The binder, a nanobody, covers a target surface of strands, loops and a short helical stretch, where exposed hydrophobic side chains lie beside a run of acidic ones. The target is the soluble interferon alpha/beta receptor OPG204 from Acanthomorphata, possibly a single domain of it.

Target sequence: MCSSVSQDDSPKIFGPRYVRIKAHPGEQLFLHCEAFANPKDVTLIYWLVNGSFPEDLLCSDRIVESEESTLDNGAVLQRSLMLKNVTSEDFKSNFTCVVTNAAGMTQKNILLVARGKKRKHFTSRQ

Starting nanobody: QVKLQESGGGLVQPGESLTLSCAVSVRINDDQSSGWYRQAPGKQREMVASIFPYGIPEYLDSVKGRFTVSRDNTKNTVKLQMNSLKPEDTAIYYCNARFRVKSLRRKYWGQGTQVTVSS

A model of the two together, with the target as the first chain:
């Protein structure tokens, strides 16, 4: 009987796994994800929004997942998620980059933190 | 062309069980996503259960603990075991699969199977 693959072969995502990004309503925003590709196994990288694939969201043309691409002769996978314009619902959403292979799965979770746009600036003019 | 065919729907009483099956016309494996969606009259289609690539199944909150999704790669089938059925589970159930084609992901649907839980 062959042993299963160890946890040390699990995919590795670059940078922190939990990220808070400040954003303004209405801005275009790119979320980036990069990971090491394990040469022993097929490695997949994809985005979820609140647990759903971007193409399953209502009005799905606003949130667009890029094509999968590679760097360093296939050693690094990357995939981005574009929000054409940030909405109020996006500040309540979890944006998750999932990287997986036969050995395991790792995730990068992004929450947006709202920055008020111009509403409070007009208070000082009174 | 990828084709999906559901079976196993029907009329049952509350508390009973059904097993839905989805035959997939091409080879399936663990690096693909498969799942079940449902649509009740007058409502939008909602995800019921999904198996993500190499991943753990995910479920709609209202069916957790009652429904189990599984994939049998040797038989090219995706199954949904539905236990403790309730009238609110009445809907057309659709099988779904997603395959990587080049650097993109392509989505395929079955025609649906009716599940009716009488009150």
């Amino acid at each position: 009987m062959c042993s299963s693959v160890s946890q040390d072969d699990s995919p590795k995502i670059f940078g922190p796994r939990y990220v808070r990004i400040k954003a303004h309503p209405g801005e275009q925003l790119f979320l980036h994800c990069e990971a090491f590709a394990n040469p022993k196994d097929v490695t997949l990288i994809y985005w979820l929004v609140n647990g759903s694939f971007p193409e399953d969201l209502l009005c799905s043309d606003r949130i667009v997942e890029s094509e999968e691409s590679t760097l360093d002769n296939g050693a690094v996978l990357q995939r981005s998620l574009m929000l054409k314009n940030v909405t109020s619902e996006d500040f309540k959403s979890n944006f998750t980059c999932v990287v997986t292979n036969a050995a395991g799965m790792t995730q990068k979770n992004i929450l947006l933190v709202a920055r008020g746009k111009k509403r409070k600036h007009f208070t000082s003019r009174q | 062309q990828v084709k999906l065919q559901e079976s196993g729907g029907g009329l049952v009483q509350p508390g009973e069980s059904l097993t839905l099956s989805c035959a997939v016309s091409v080879r399936i494996n663990d690096d693909q996503s498969s799942g079940w969606y449902r649509q009740a009259p007058g409502k939008q289609r909602e995800m019921v259960a999904s198996i993500f690539p190499y991943g753990i199944p995910e479920y709609l909150d209202s069916v957790k603990g009652r429904f189990t999704v599984s994939r049998d790669n040797t038989k090219n089938t995706v199954k949904l075991q539905m236990n403790s059925l309730k009238p609110e589970d009445t809907a057309i159930y659709y099988c779904n699969a997603r395959f990587r084609v080049k650097s993109l992901r392509r989505k395929y649907w079955g025609q649906g199977t009716q599940v009716t839980v009488s009150s």

All structures and effects reported here come from computational prediction, and none is measured. Residues are numbered sequentially along each chain, not by an antibody scheme. Each candidate makes replacements in the working design, the best nanobody up to that point.

## Candidate 1

Y54F, in CDR2, is expected to help. The tyrosine rests against target T100, N101 and A102; phenylalanine keeps these contacts and adds target L44. Losing the hydroxyl plausibly suits this largely nonpolar site. The replacement is kept.

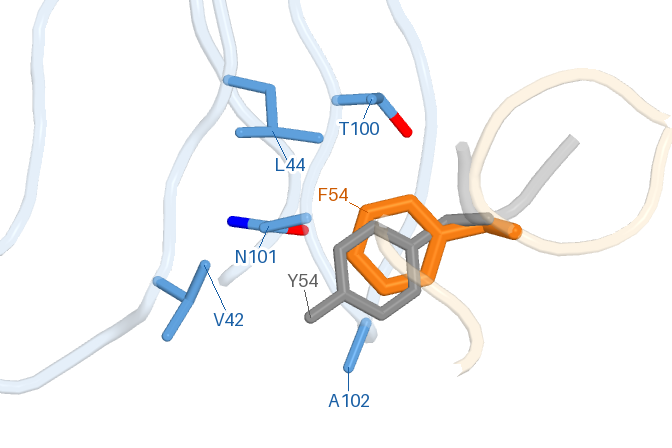
Y54F beside target V42, L44, T100, N101 and A102, with the old side chain gray, the new one orange and target residues blue. In every panel, a dashed line is a polar contact in that particular model; the discussion ignores those that don't recur across predictions.

## Candidate 2

L104R and R105F, in CDR3, are computed to be strongly unfavorable, and no reliable pose emerges. In the working design, binder L104 lies against target E67, while binder R105 touches target F53 and forms salt bridges with E55 and E65, despite the nearby like charge of R79. Phenylalanine cannot pair with these acids, a likely cost, though the replacements are not separated here. Neither is kept.

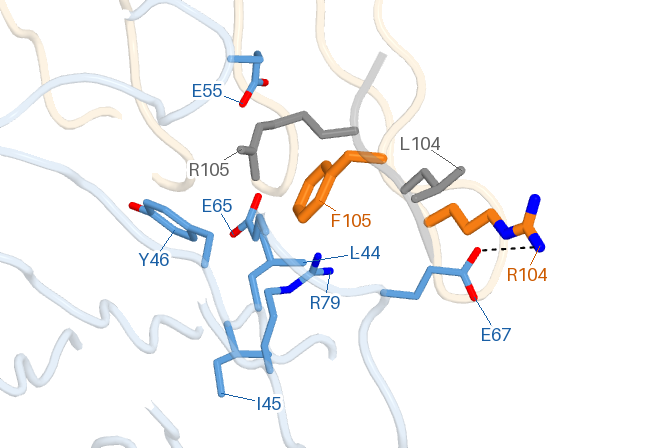
L104R and R105F near target E55, E65, E67 and R79.

## Candidate 3

With S103L, L104R and K107F, the design ranks far lower and has no dependable pose. Binder S103 normally hydrogen-bonds through its backbone to target E68 and R79, and binder K107 pairs with target D56. Leucine may crowd this close approach, and phenylalanine removes a charge, but the blame cannot be apportioned. The working design stands.

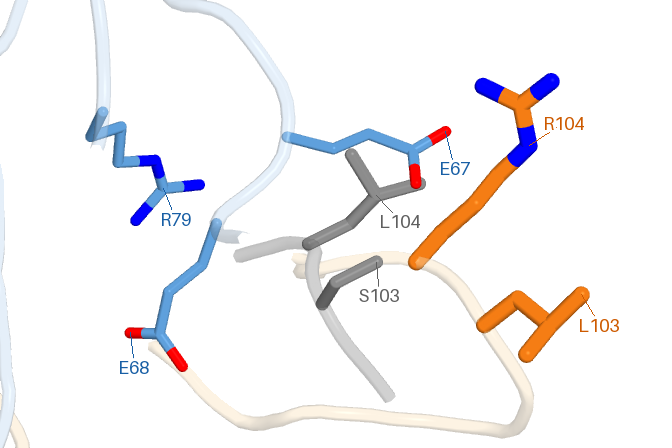
S103L and L104R, laid onto the earlier design's pose, near target E67, E68 and R79.

## Candidate 4

D31I, S103A and K107S together are expected to hurt severely. They alter a CDR1 contact with target V42, the serine against target E67 and the lysine paired with target D56. The model cannot place the variant with confidence, so the cause is unresolved, and the set is dropped.

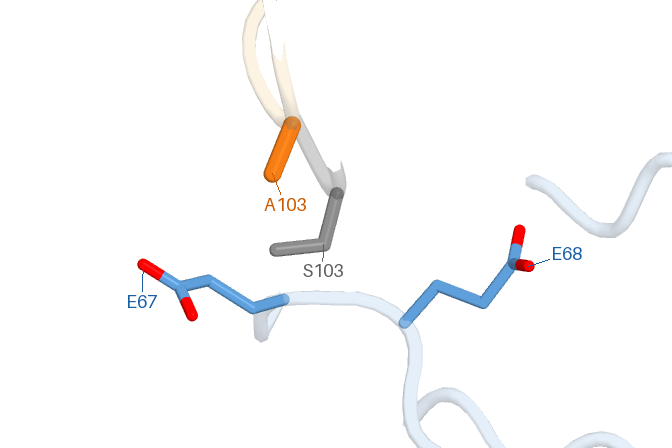
S103A beside target E67 and E68.

## Candidate 5

Q32F, in CDR1, makes the modelled interaction much weaker and the pose uncertain. The glutamine has no persistent target contact, so lost contacts do not explain this; an effect on loop shape is possible. Q32 stays.

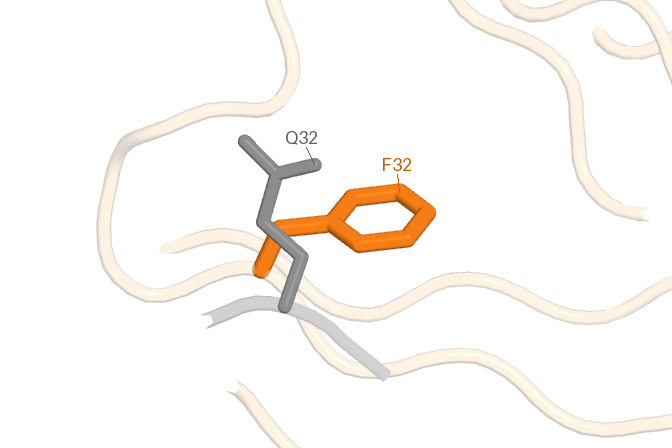
Q32F, with no target residue close enough to be drawn.

## Candidate 6

The candidate carrying P53L, I56H and K107S is predicted to bind far more weakly, with no trustworthy pose. In CDR2 of the working design, P53 sits against target L44 and Y46, and I56 against target M105. Losing proline's rigidity could unsettle the loop, although the other replacements may contribute. None is adopted.

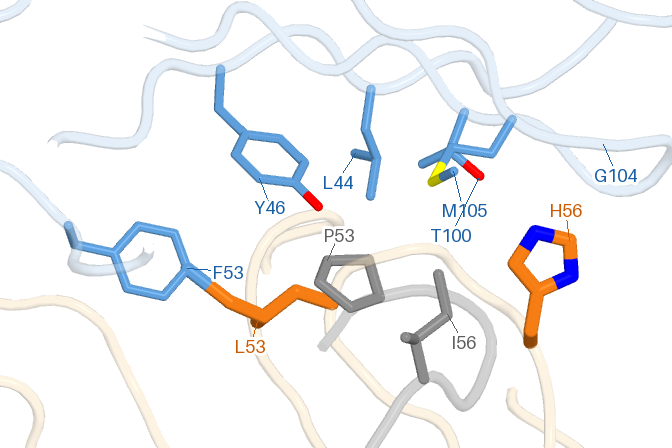
P53L and I56H near target L44, Y46 and M105.

## Candidate 7

I56E with S103G is computed to be favorable. The glutamate gives up the isoleucine's contact with target M105 and finds no steady partner. The glycine no longer touches target E67 but preserves the backbone hydrogen bonds to target E68 and R79. Glycine may ease that backbone pairing, though either replacement could account for the gain. Both are carried forward.

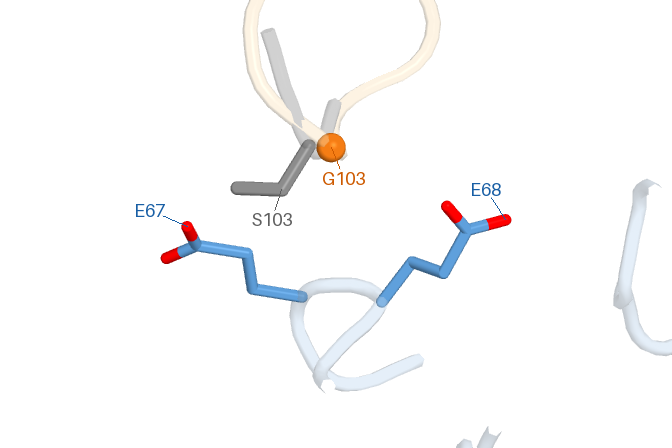
S103G beside target E67 and E68.

## Candidate 8

With D31E, the modelled interaction gets stronger. Both aspartate and glutamate lie against target V42, so the contacts offer no clear explanation; the longer side chain may simply fit more comfortably. E31 joins the working design.

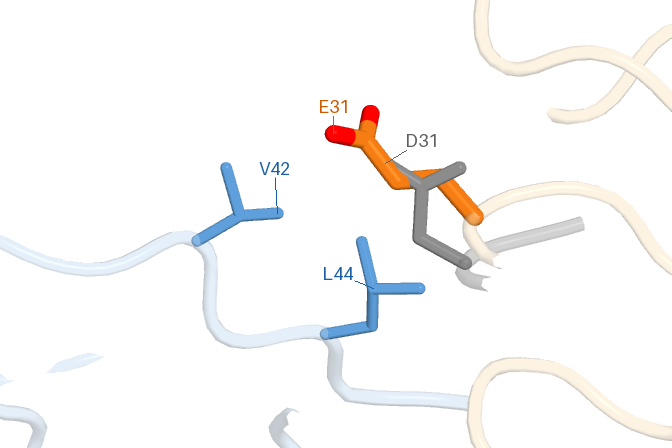
D31E near target V42 and L44.

## Candidate 9

L104R alone leaves the ranking essentially unchanged. Arginine retains the leucine's contact with target E67 and adds a salt bridge to it. An exposed charge pair may gain little over the same groups in water. The working design keeps leucine.

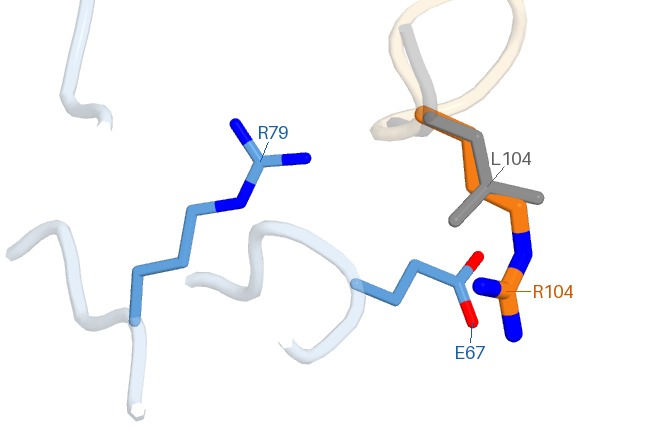
L104R near target E67 and R79.

## Candidate 10

L104R and R105F, now in the updated working design, rank far lower and yield no reliable pose. Because L104R alone is neutral in this background, the loss points to R105F, presumably through removal of the salt bridges to target E55 and E65. The pair is discarded.

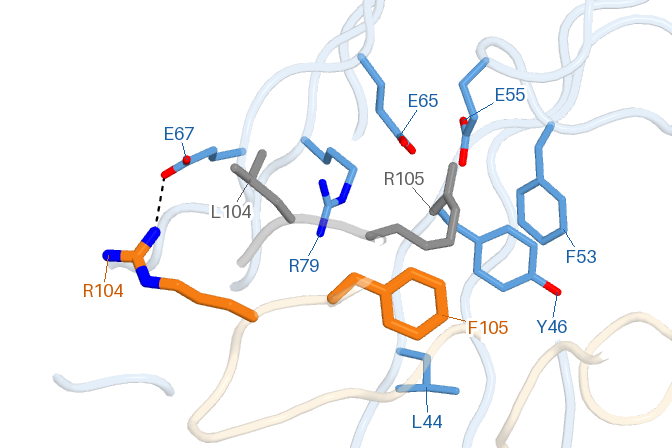
L104R and R105F near target F53, E55, E65, E67 and R79.

## Candidate 11

L104R, R105F and R106H are expected to hurt greatly, and the placement is again uncertain. Binder R106 has no steady target contact, and histidine there does not make up for the likely cost of losing binder R105. The working design is unchanged.

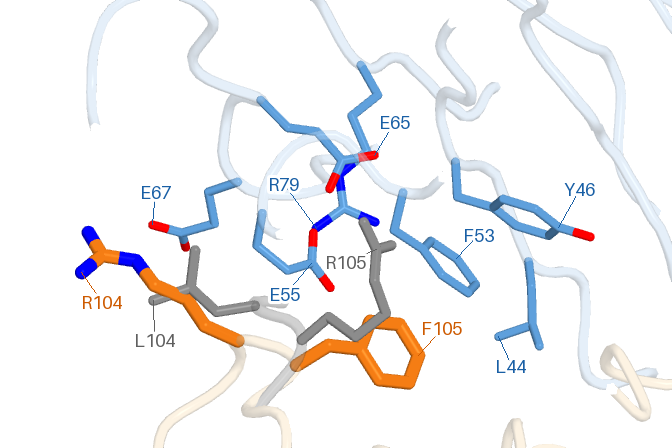
L104R and R105F, laid onto the earlier design's pose, near target F53, E55, E65 and E67.

## Candidate 12

With V101E, L104R and K107S in CDR3, the nanobody is predicted to bind more tightly. Binder position 101 has no steady contact before or after, and R104 again pairs with target E67. Serine at 107 only grazes target E55, giving up the lysine's hydrogen bond to that residue's backbone and its salt bridge with target D56. The contacts do not account for the gain, but they show the lysine to be dispensable here. All three replacements are kept.

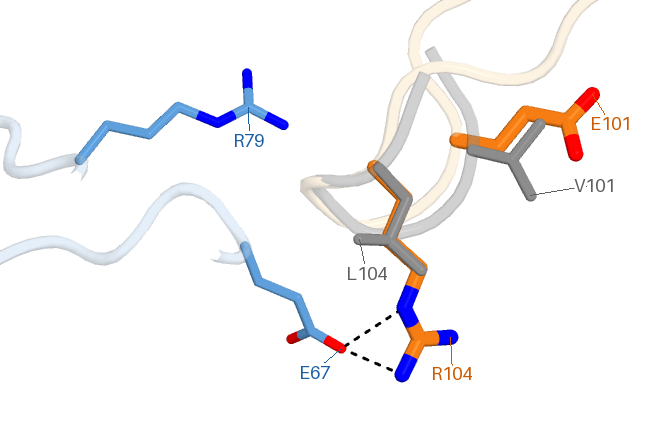
V101E and L104R, with target E67 and R79.

## Candidate 13

The combination of S33W, G55I and R104N ranks higher. In CDR1, the serine touches only target F53, whereas tryptophan also covers L44 and Y46. In CDR2, isoleucine settles against target M105, which glycine hardly reaches. Asparagine trades the salt bridge with target E67 for a hydrogen bond.

Elsewhere, binder P53 gains a backbone hydrogen bond to target T100, while binder Y37 loses target D56 and binder F52 loses target Y46. Fuller burial of hydrophobic surface is a plausible reason for the gain, though no replacement is isolated. This becomes the working design.

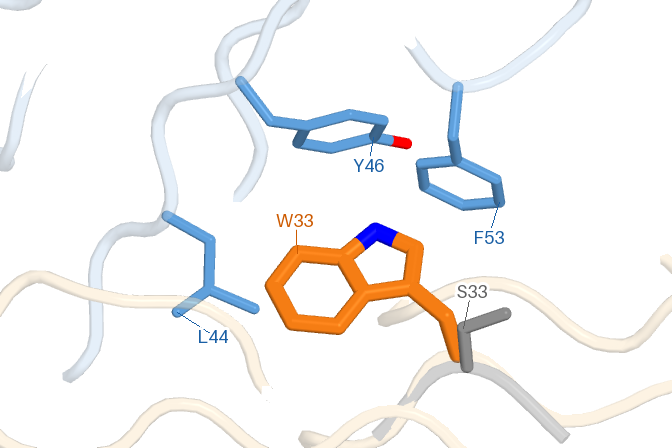
S33W against target L44, Y46 and F53.

## Candidate 14

F54I is computed to be highly unfavorable. Phenylalanine spans target V42, T100, N101 and A102; isoleucine holds only T100 of these and picks up G104. Binder W33 also loses target L44, and binder P53 its hydrogen bond to target T100, while binder Y37 and F52 regain contacts. A branched aliphatic side chain apparently cannot stand in for the flat ring. F54 stays.

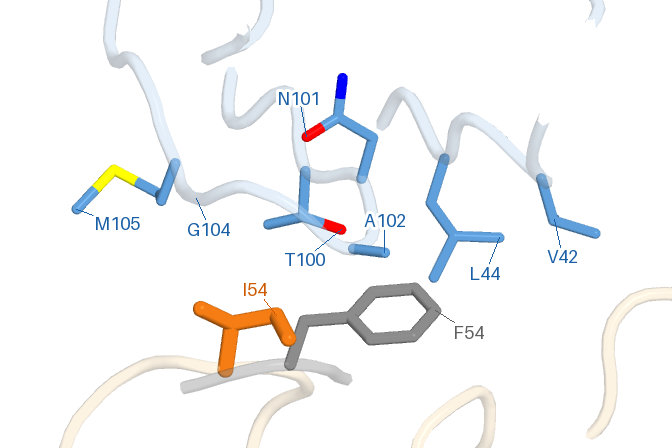
F54I among target V42, T100, N101, A102 and G104.

## Candidate 15

P53T makes the modelled interaction far weaker, leaving no dependable pose. The proline touches target L44 and hydrogen-bonds through its backbone to target T100. Its ring probably holds CDR2 in a suitable shape, consistent with the drop when leucine occupies this position in candidate 6. Proline is retained.

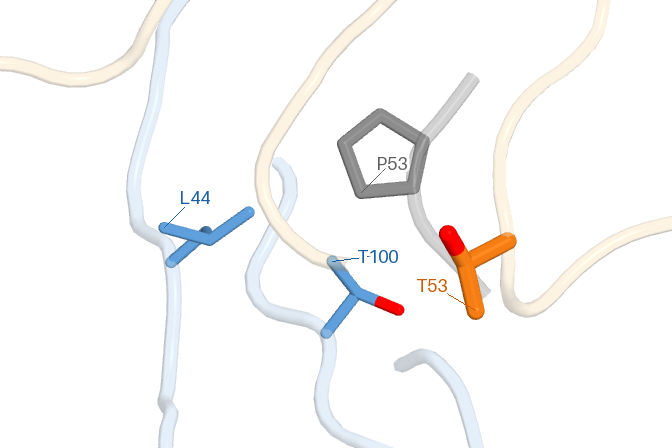
P53T, laid onto the earlier design's pose, beside target L44 and T100.

## Candidate 16

With E31V and W33S, the design is predicted to bind much more weakly. Valine leaves target V42 and only brushes L44, while serine keeps target F53 but uncovers L44 and Y46. Binder P53 loses target L44 and T100, and binder F54 loses target V42; contacts gained by binder Q32, Y37 and F52 do not compensate. The result fits a central role for the tryptophan, without separating it from position 31. Neither replacement is kept.

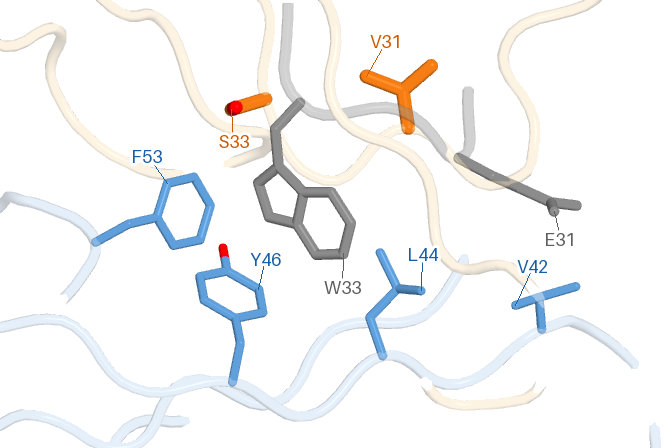
E31V and W33S near target V42, L44, Y46 and F53.

## Final design and preferred chemistry

Candidate 13 is the best overall, ranking far higher than the start, with a confidently predicted interface. Relative to the start, it carries D31E, S33W, Y54F, G55I, I56E, V101E, S103G, L104N and K107S.

Final nanobody: QVKLQESGGGLVQPGESLTLSCAVSVRINDEQWSGWYRQAPGKQREMVASIFPFIEPEYLDSVKGRFTVSRDNTKNTVKLQMNSLKPEDTAIYYCNARFREKGNRRSYWGQGTQVTVSS

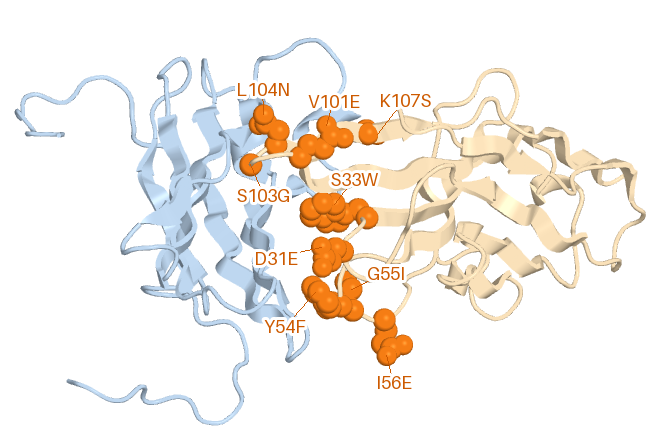
The final complex, with the target pale blue, the binder pale orange and side chains that differ from the start as orange spheres.

The predictions favor covering the target's hydrophobic patch with rings: binder W33 over target L44, Y46 and F53, binder P53 against target L44, and binder F54 across target V42 and T100 to A102. Glutamate is preferred to aspartate at binder position 31, and binder I55 against target M105 belongs to a favorable combination.

On the acidic side, they favor keeping binder R105, paired with target E55 and E65. Binder R98, with target E55 and D56, and binder R100, with target E68, also form salt bridges but are never varied. Glycine at binder position 103 accommodates backbone pairing with target E68, while positions 104 and 107 need no positive charge. The predictions argue against phenylalanine at binder position 32 or 105, isoleucine at 54, replacing the proline at 53, and changing E31 and W33 together to valine and serine.